# Side-chain replacements in a minibinder against an FMN reductase-like protein

The target is an NADPH-dependent FMN reductase-like domain-containing protein from Alphaproteobacteria: MKNLLIISSTKNSNLELSKDIKKFFDNKEDVNCSIISLEQFDLPLYRPELEEEFKNQSHFPDDIEKVKDFLISSDALIWCSPEYNGGISPILTNVIAWISRATDDWRDGFKDKHSLVCSSSGGNGTNFVKGFTIQLSYLGSKVMDKSIIKTKKKDLEKLEFEGVLDQFYNIIN

The starting design is a 70-residue minibinder: SDDDGEAGLSPETRQTYRNAVASSMDIFGFDPKDKELMKELLKAFRKVAKKKGVFAAFVKVEEMLEKKQQ

Predicted complex (target, then binder):
């Protein structure tokens, strides 16, 4: 049984994309698939002084610990996020910063995990996918070469959507 | 075991699970302040968490919420 975590950085269209992805994997009896939305957590903006304060107290805020526990307990990851300004959304970079500081090894939440990068974006979406793939690969994730990108002008063909997800399912098993 | 066991859980751990189930309720379009639904979901959550772990318990809660959307 594999634990697959879908992480939506924002609500709205990326949460809807995340739910559509979950529906595909809910039909797989050998996969436990769960969704979190980063907007459901109250994560402070990362600052080195704040990290030092938490470490001096020997306690990170509960919401940082919750996201850490989801990542640590997951065998594989699917990330759904908009592309903002040709790049990675602030909420997503912020959670990466905290989790890399809150684990024993900075890569524990990411290393050796098969990962799929997806986007529902008003614009192109490909720059987010490229940039976030670089970051995840730096953290040691095994990022799949294909991605799922949905835009306002281009919805996804069902066969293309399910084809990418089926390929990812085969990779994590 | 029939024991769903709030026994042995700290008050902080019980509140953490309640908060997380409320988040799942919100994700699937239900009122996180619905006390009757929360009670039903927490009962299932705790039973599954004891047998199969916390990740599986969240999966169970999400399954229950999806069924209620129909």
């Amino acid at each position: 049984m594999k634990n697959l975590l879908i992480i939506s950085s924002t609500k709205n269209s990326n949460l809807e994309l995340s739910k559509d992805i979950k529906k595909f994997f809910d039909n797989k009896e050998d996969v436990n698939c769960s969704i979190i939305s980063l907007e459901q957590f109250d994560l402070p903006l990362y600052r080195p002084e704040l990290e030092e304060e938490f470490k001096n107290q020997s306690h990170f805020p509960d919401d940082i610990e919750k996201v850490k526990d989801f990542l640590i307990s997951s065998d594989a990851l699917i990330w759904c996020s908009p592309e903002y300004n040709g790049g990675i959304s602030p909420i997503l970079t912020n959670v990466i910063a905290w989790i890399s500081r809150a684990t024993d090894d900075w890569r524990d939440g990411f290393k050796d995990k098969h990962s799929l990068v997806c986007s529902s974006s008003g614009g192109n979406g490909t720059n987010f996918v490229k940039g976030f793939t670089i970051q995840l690969s730096y953290l040691g994730s095994k990022v799949m070469d294909k991605s799922i990108i949905k835009t306002k002008k281009k919805d996804l063909e069902k066969l293309e959507f399910e084809g990418v997800l089926d390929q990812f399912y085969n990779i994590i098993n | 075991s029939d024991d769903d066991g709030e026994a042995g859980l700290s008050p902080e751990t019980r509140q953490t699970y309640r908060n997380a189930v409320a988040s799942s309720m919100d994700i699937f379009g239900f009122d996180p302040k619905d006390k009757e639904l929360m009670k039903e979901l927490l009962k299932a959550f705790r039973k599954v968490a004891k047998k199969k772990g916390v990740f599986a318990a969240f999966v169970k809660v999400e399954e229950m919420l999806e069924k209620k959307q129909q």

The site spans target strands carrying N3 to L5 and N32 to S37, along with nearby helices and loops. It mixes nonpolar residues, including L15, I35, I36 and F70, with the lysines K11, K19, K22 and K66. The binder meets it with helix 1 (T16, S23, D26, I27, F28) and helix 3 (F55, F58, V59, E62, E66).

None of these binders has been made or assayed, so every structure and outcome here is a prediction. Each step makes one replacement in the template, the best design up to that point, and is judged against it.

## I27A

I27A is predicted to be deleterious. In the template, this helix 1 isoleucine lies against target L15, I36, S37 and Q40, and its backbone hydrogen-bonds to target K19. With alanine, the binder cannot be placed reliably on the target. A methyl group is probably too small to fill the space, and I27 stays.

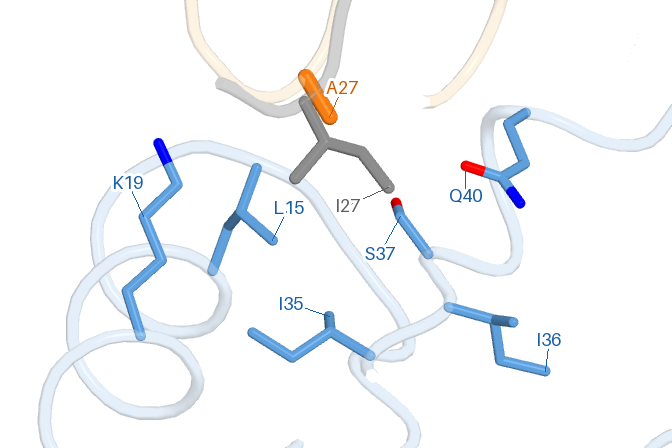
I27A, overlaid on the earlier design's pose, with the old side chain in gray, the new one in orange and target L15, K19, I35, I36, S37 and Q40 in blue. In every panel, a dashed line is a polar contact in that particular model; the text goes by what most predictions agree on, which may be fewer bonds.

## A20H

The calculation strongly favors A20H. Alanine at this helix 1 position has no consistent contact with the target, whereas histidine reaches target F70. Elsewhere, binder E66 gains contact with target K22, and binder F55 loses it with target L5. The likely source of the gain is the imidazole ring covering aromatic surface that alanine cannot reach. This variant becomes the template.

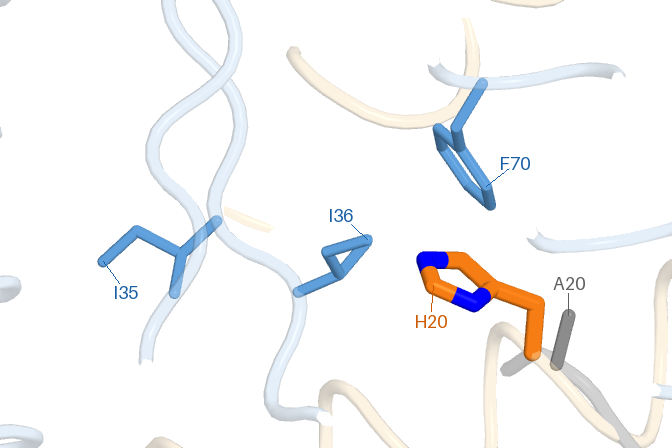
A20H with target I35, I36 and F70.

## N19E

N19E gives a better predicted binder. The asparagine, on helix 1, only grazes target K66, while glutamate forms a salt bridge with it. Extra length and a negative charge plausibly both help in meeting the lysine. E19 is carried forward.

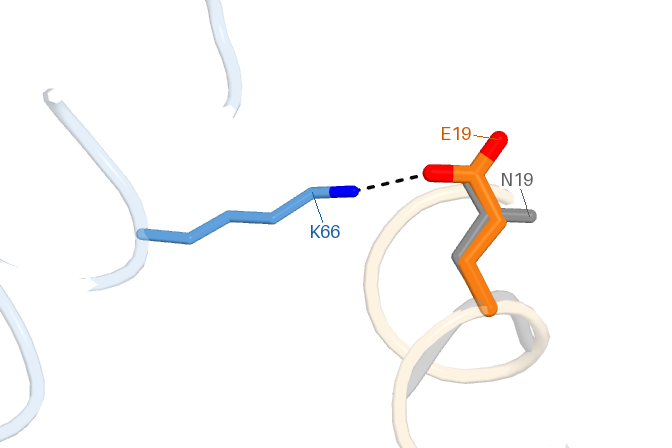
N19E beside target K66.

## D26N

D26N is predicted to be damaging. Binder D26, on helix 1, makes a salt bridge with target K11 and a hydrogen bond with target Q40. Asparagine keeps only a glancing contact with Q40. The two side chains are nearly the same shape, which suggests that the charged carboxylate is what counts. The template keeps its aspartate.

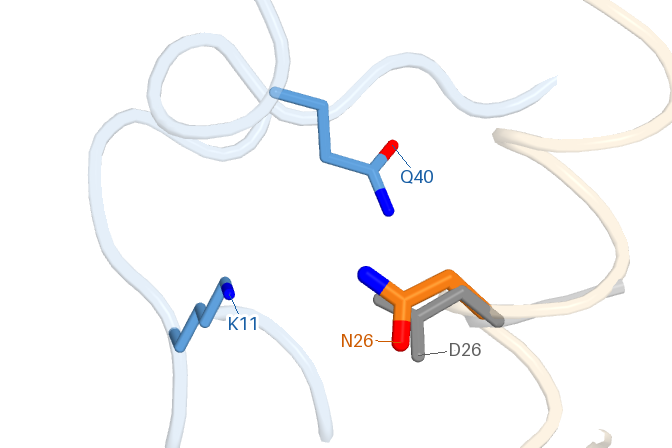
D26N with target K11 and Q40.

## F55N

F55N is strongly disfavored by the calculation. In the current template, this helix 3 ring rests on the target's strands at N3, L5, N32 and S34. The asparagine variant yields no dependable model of the complex. A small amide presumably cannot stand in for that broad, flat contact, and the replacement is dropped.

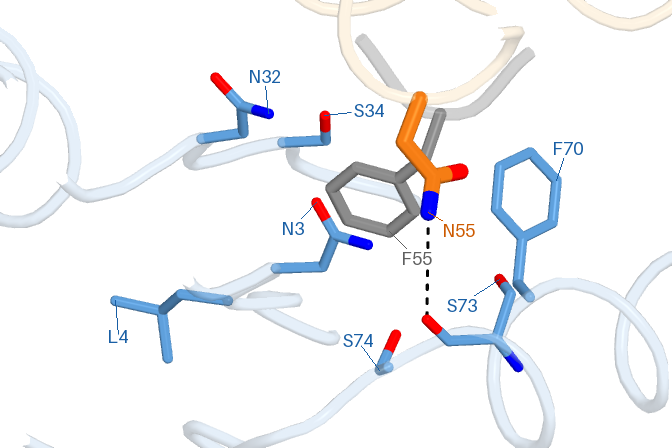
F55N among target N3, L4, N32, S34, F70, S73 and S74.

## S23N

S23N is predicted to be beneficial. Both residues make a backbone hydrogen bond from helix 1 to target Q40, but asparagine also nestles against that glutamine. Binder I27 additionally picks up packing with target K19. The larger side chain appears to make this part of the interface more snug, and N23 joins the template.

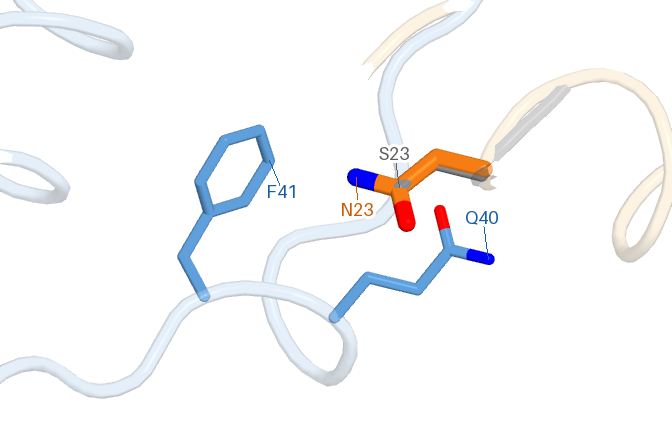
S23N near target Q40 and F41.

## I27L

I27L makes a poorer predicted binder. Leucine retains the contacts with target L15 and Q40 and the backbone hydrogen bond to target K19, but trades packing against K19 and S37 for target I35. Since the isomers are alike in size and hydrophobicity, the fit seems to depend on isoleucine's branching as well as on the bulk that alanine lacks. I27 is retained.

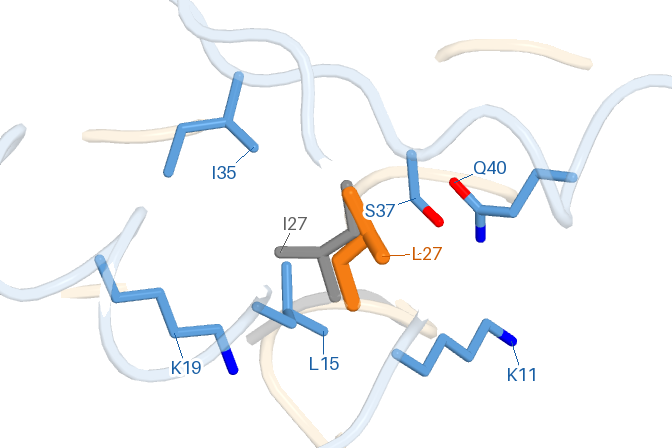
I27L with target K11, L15, K19, I35, S37 and Q40.

## E63K

E63K is predicted to be neutral. Binder E63, on helix 3, sits near target D26, another acid. Lysine removes that pairing and touches the aspartate, though without a salt bridge, while binder I27 loses its packing with target K19. The repulsion may cost little, or the changes may cancel. The template is unchanged.

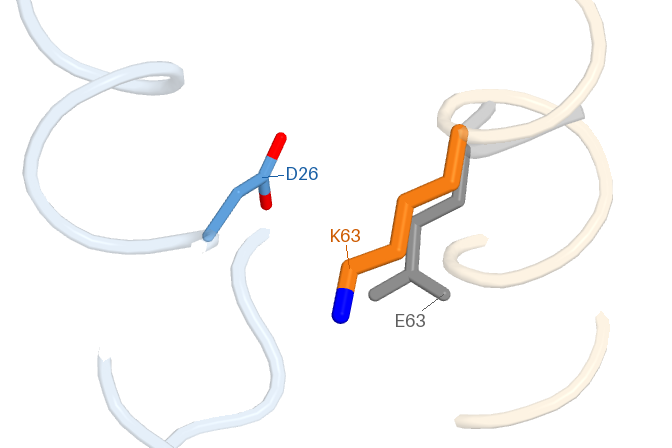
E63K beside target D26.

## F55Y

The calculation disfavors F55Y. Tyrosine keeps the ring's contacts with target N3, N32 and S34, adds target S73 and hydrogen-bonds to the backbone of target L4. These local gains do not explain the outcome. Burying the hydroxyl may be costly, or the binder may shift, as hinted by I27 losing touch with target L15. Phenylalanine remains.

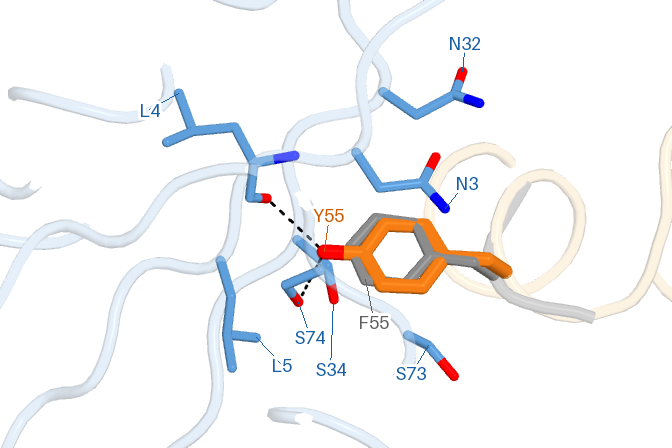
F55Y with target N3, L4, L5, N32, S34, S73 and S74.

## E62Q

E62Q is predicted to be tolerated, with no clear gain or loss. Binder E62, on helix 3, forms a salt bridge with target K22 and hydrogen-bonds to target S34 and the backbone of target I35. Glutamine still lies against S34 and keeps the bond to I35, but gives up the salt bridge and the bond to S34.

Other contacts rearrange: binder H20 and I27 reach target K66 and I35 respectively, while binder F55 and V59 leave S34. The charge therefore looks dispensable when size and backbone bonding are preserved. E62 stays in the template.

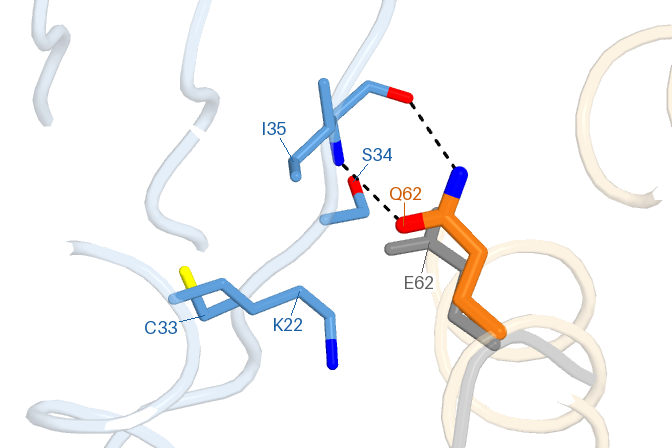
E62Q with target K22, C33, S34 and I35.

## E62Y

E62Y is predicted to be highly deleterious. Glutamate's network with target K22, S34 and I35 gives way to a complex too uncertain to interpret. A bulky ring probably cannot fit where glutamate and glutamine both reach the strand's backbone. The variant is set aside.

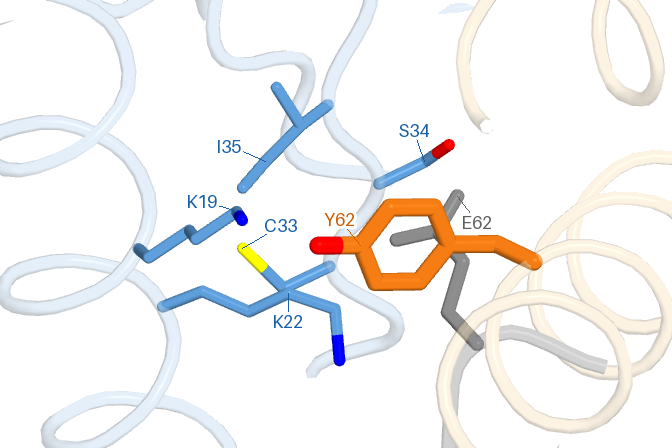
E62Y near target K19, K22, C33, S34 and I35.

## E19D

E19D is neither favored nor disfavored by the calculation. Aspartate forms a salt bridge with target K66 just as glutamate does. This suggests that the advantage over the original asparagine comes from charge more than length. The template keeps E19.

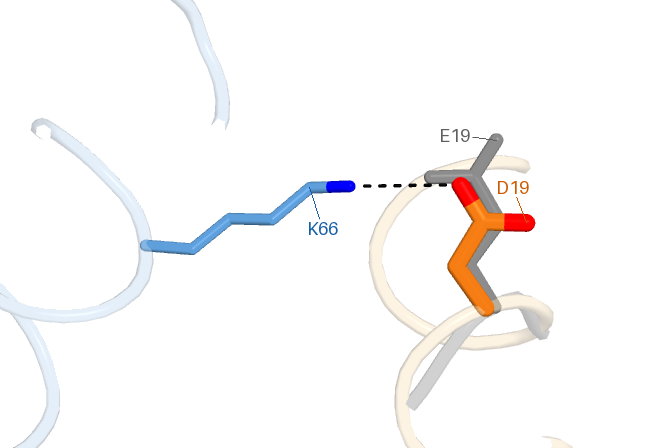
E19D beside target K66.

## F58Q

F58Q is predicted to be advantageous. The helix 3 phenylalanine leans on target F70. Glutamine preserves that contact and adds hydrogen bonds to target S34 and the backbone of target I35, so it probably suits the spot by satisfying polar groups that a phenyl ring cannot.

Among the accompanying shifts, binder H20 meets target K66 and binder I27 meets target I35, while binder V59 leaves target C33 and binder E19 approaches the like-charged target D63. Q58 is carried forward.

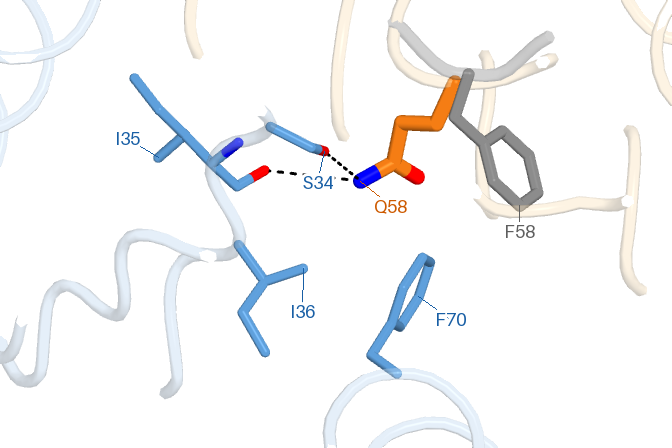
F58Q with target S34, I35, I36 and F70.

## F55S

F55S yields a much poorer predicted binder. In this template, the phenylalanine covers target N3, L4, L5, N32, S34 and S73. With serine, no trustworthy bound arrangement emerges, probably because so short a side chain leaves that patch bare. F55 is kept.

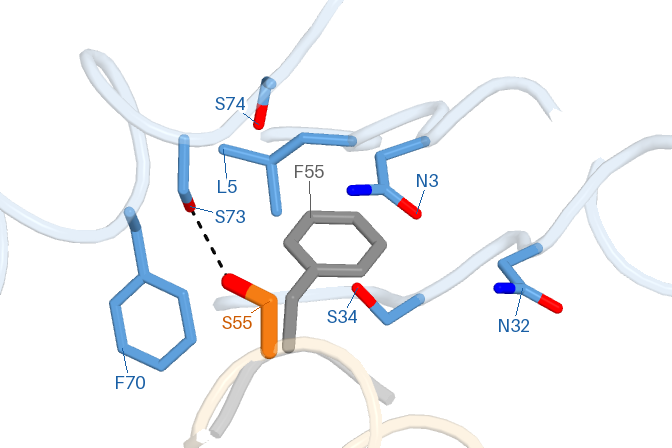
F55S among target N3, L5, N32, S34, F70, S73 and S74.

## F55T

F55T is predicted to be severely damaging. The same ring contacts are at stake, and the binder's placement again becomes uncertain. Threonine has a methyl group that serine lacks, but this seems far too little to substitute for an aromatic face. The template stands.

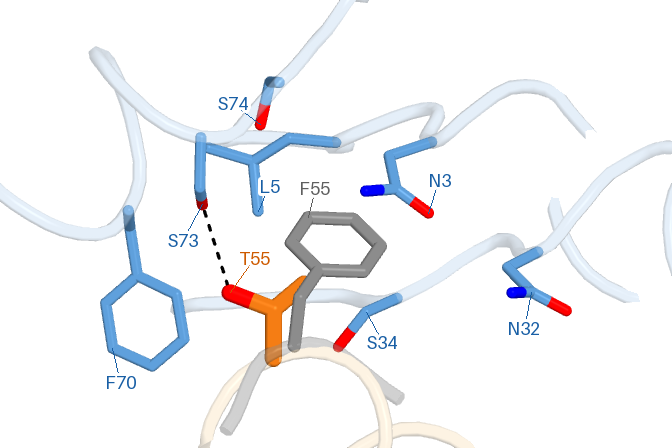
F55T with target N3, L5, N32, S34, F70, S73 and S74.

## N19E/A20H/S23N/F58Q

The best design overall carries N19E/A20H/S23N/F58Q and is a far better predicted binder than the start, with a confidently modelled interface.

Its sequence is: SDDDGEAGLSPETRQTYREHVANSMDIFGFDPKDKELMKELLKAFRKVAKKKGVFAAQVKVEEMLEKKQQ

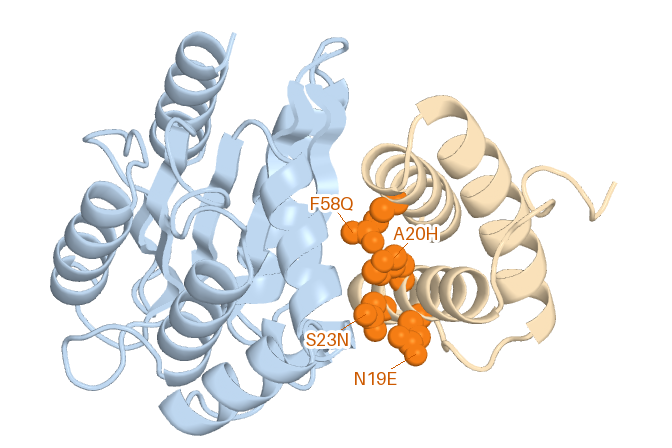
The whole complex, with the target in pale blue, the binder in pale orange and the N19E/A20H/S23N/F58Q side chains as orange spheres.

## What this target wants from a binder

The predictions favor a closely fitting nonpolar anchor on each contacting helix: isoleucine at binder position 27, against target L15 and I35 to S37, and phenylalanine at position 55, across the target's strands. Around them, they favor histidine at 20 to cover target F70 and asparagine at 23 to sit against target Q40.

Where helix 3 meets target S34 and the I35 backbone, slender hydrogen-bonding side chains are preferred: glutamine at 58, and glutamate or glutamine at 62. Helix 1 does best with acids facing lysines, namely aspartate at 26 for target K11 and either acid at 19 for target K66. Charge appears to matter less at binder positions 62 and 63.

The calculation argues most strongly against small polar residues at 55 and tyrosine at 62. It also disfavors shrinking I27 to alanine, and even the conservative-looking replacements I27L, F55Y and D26N.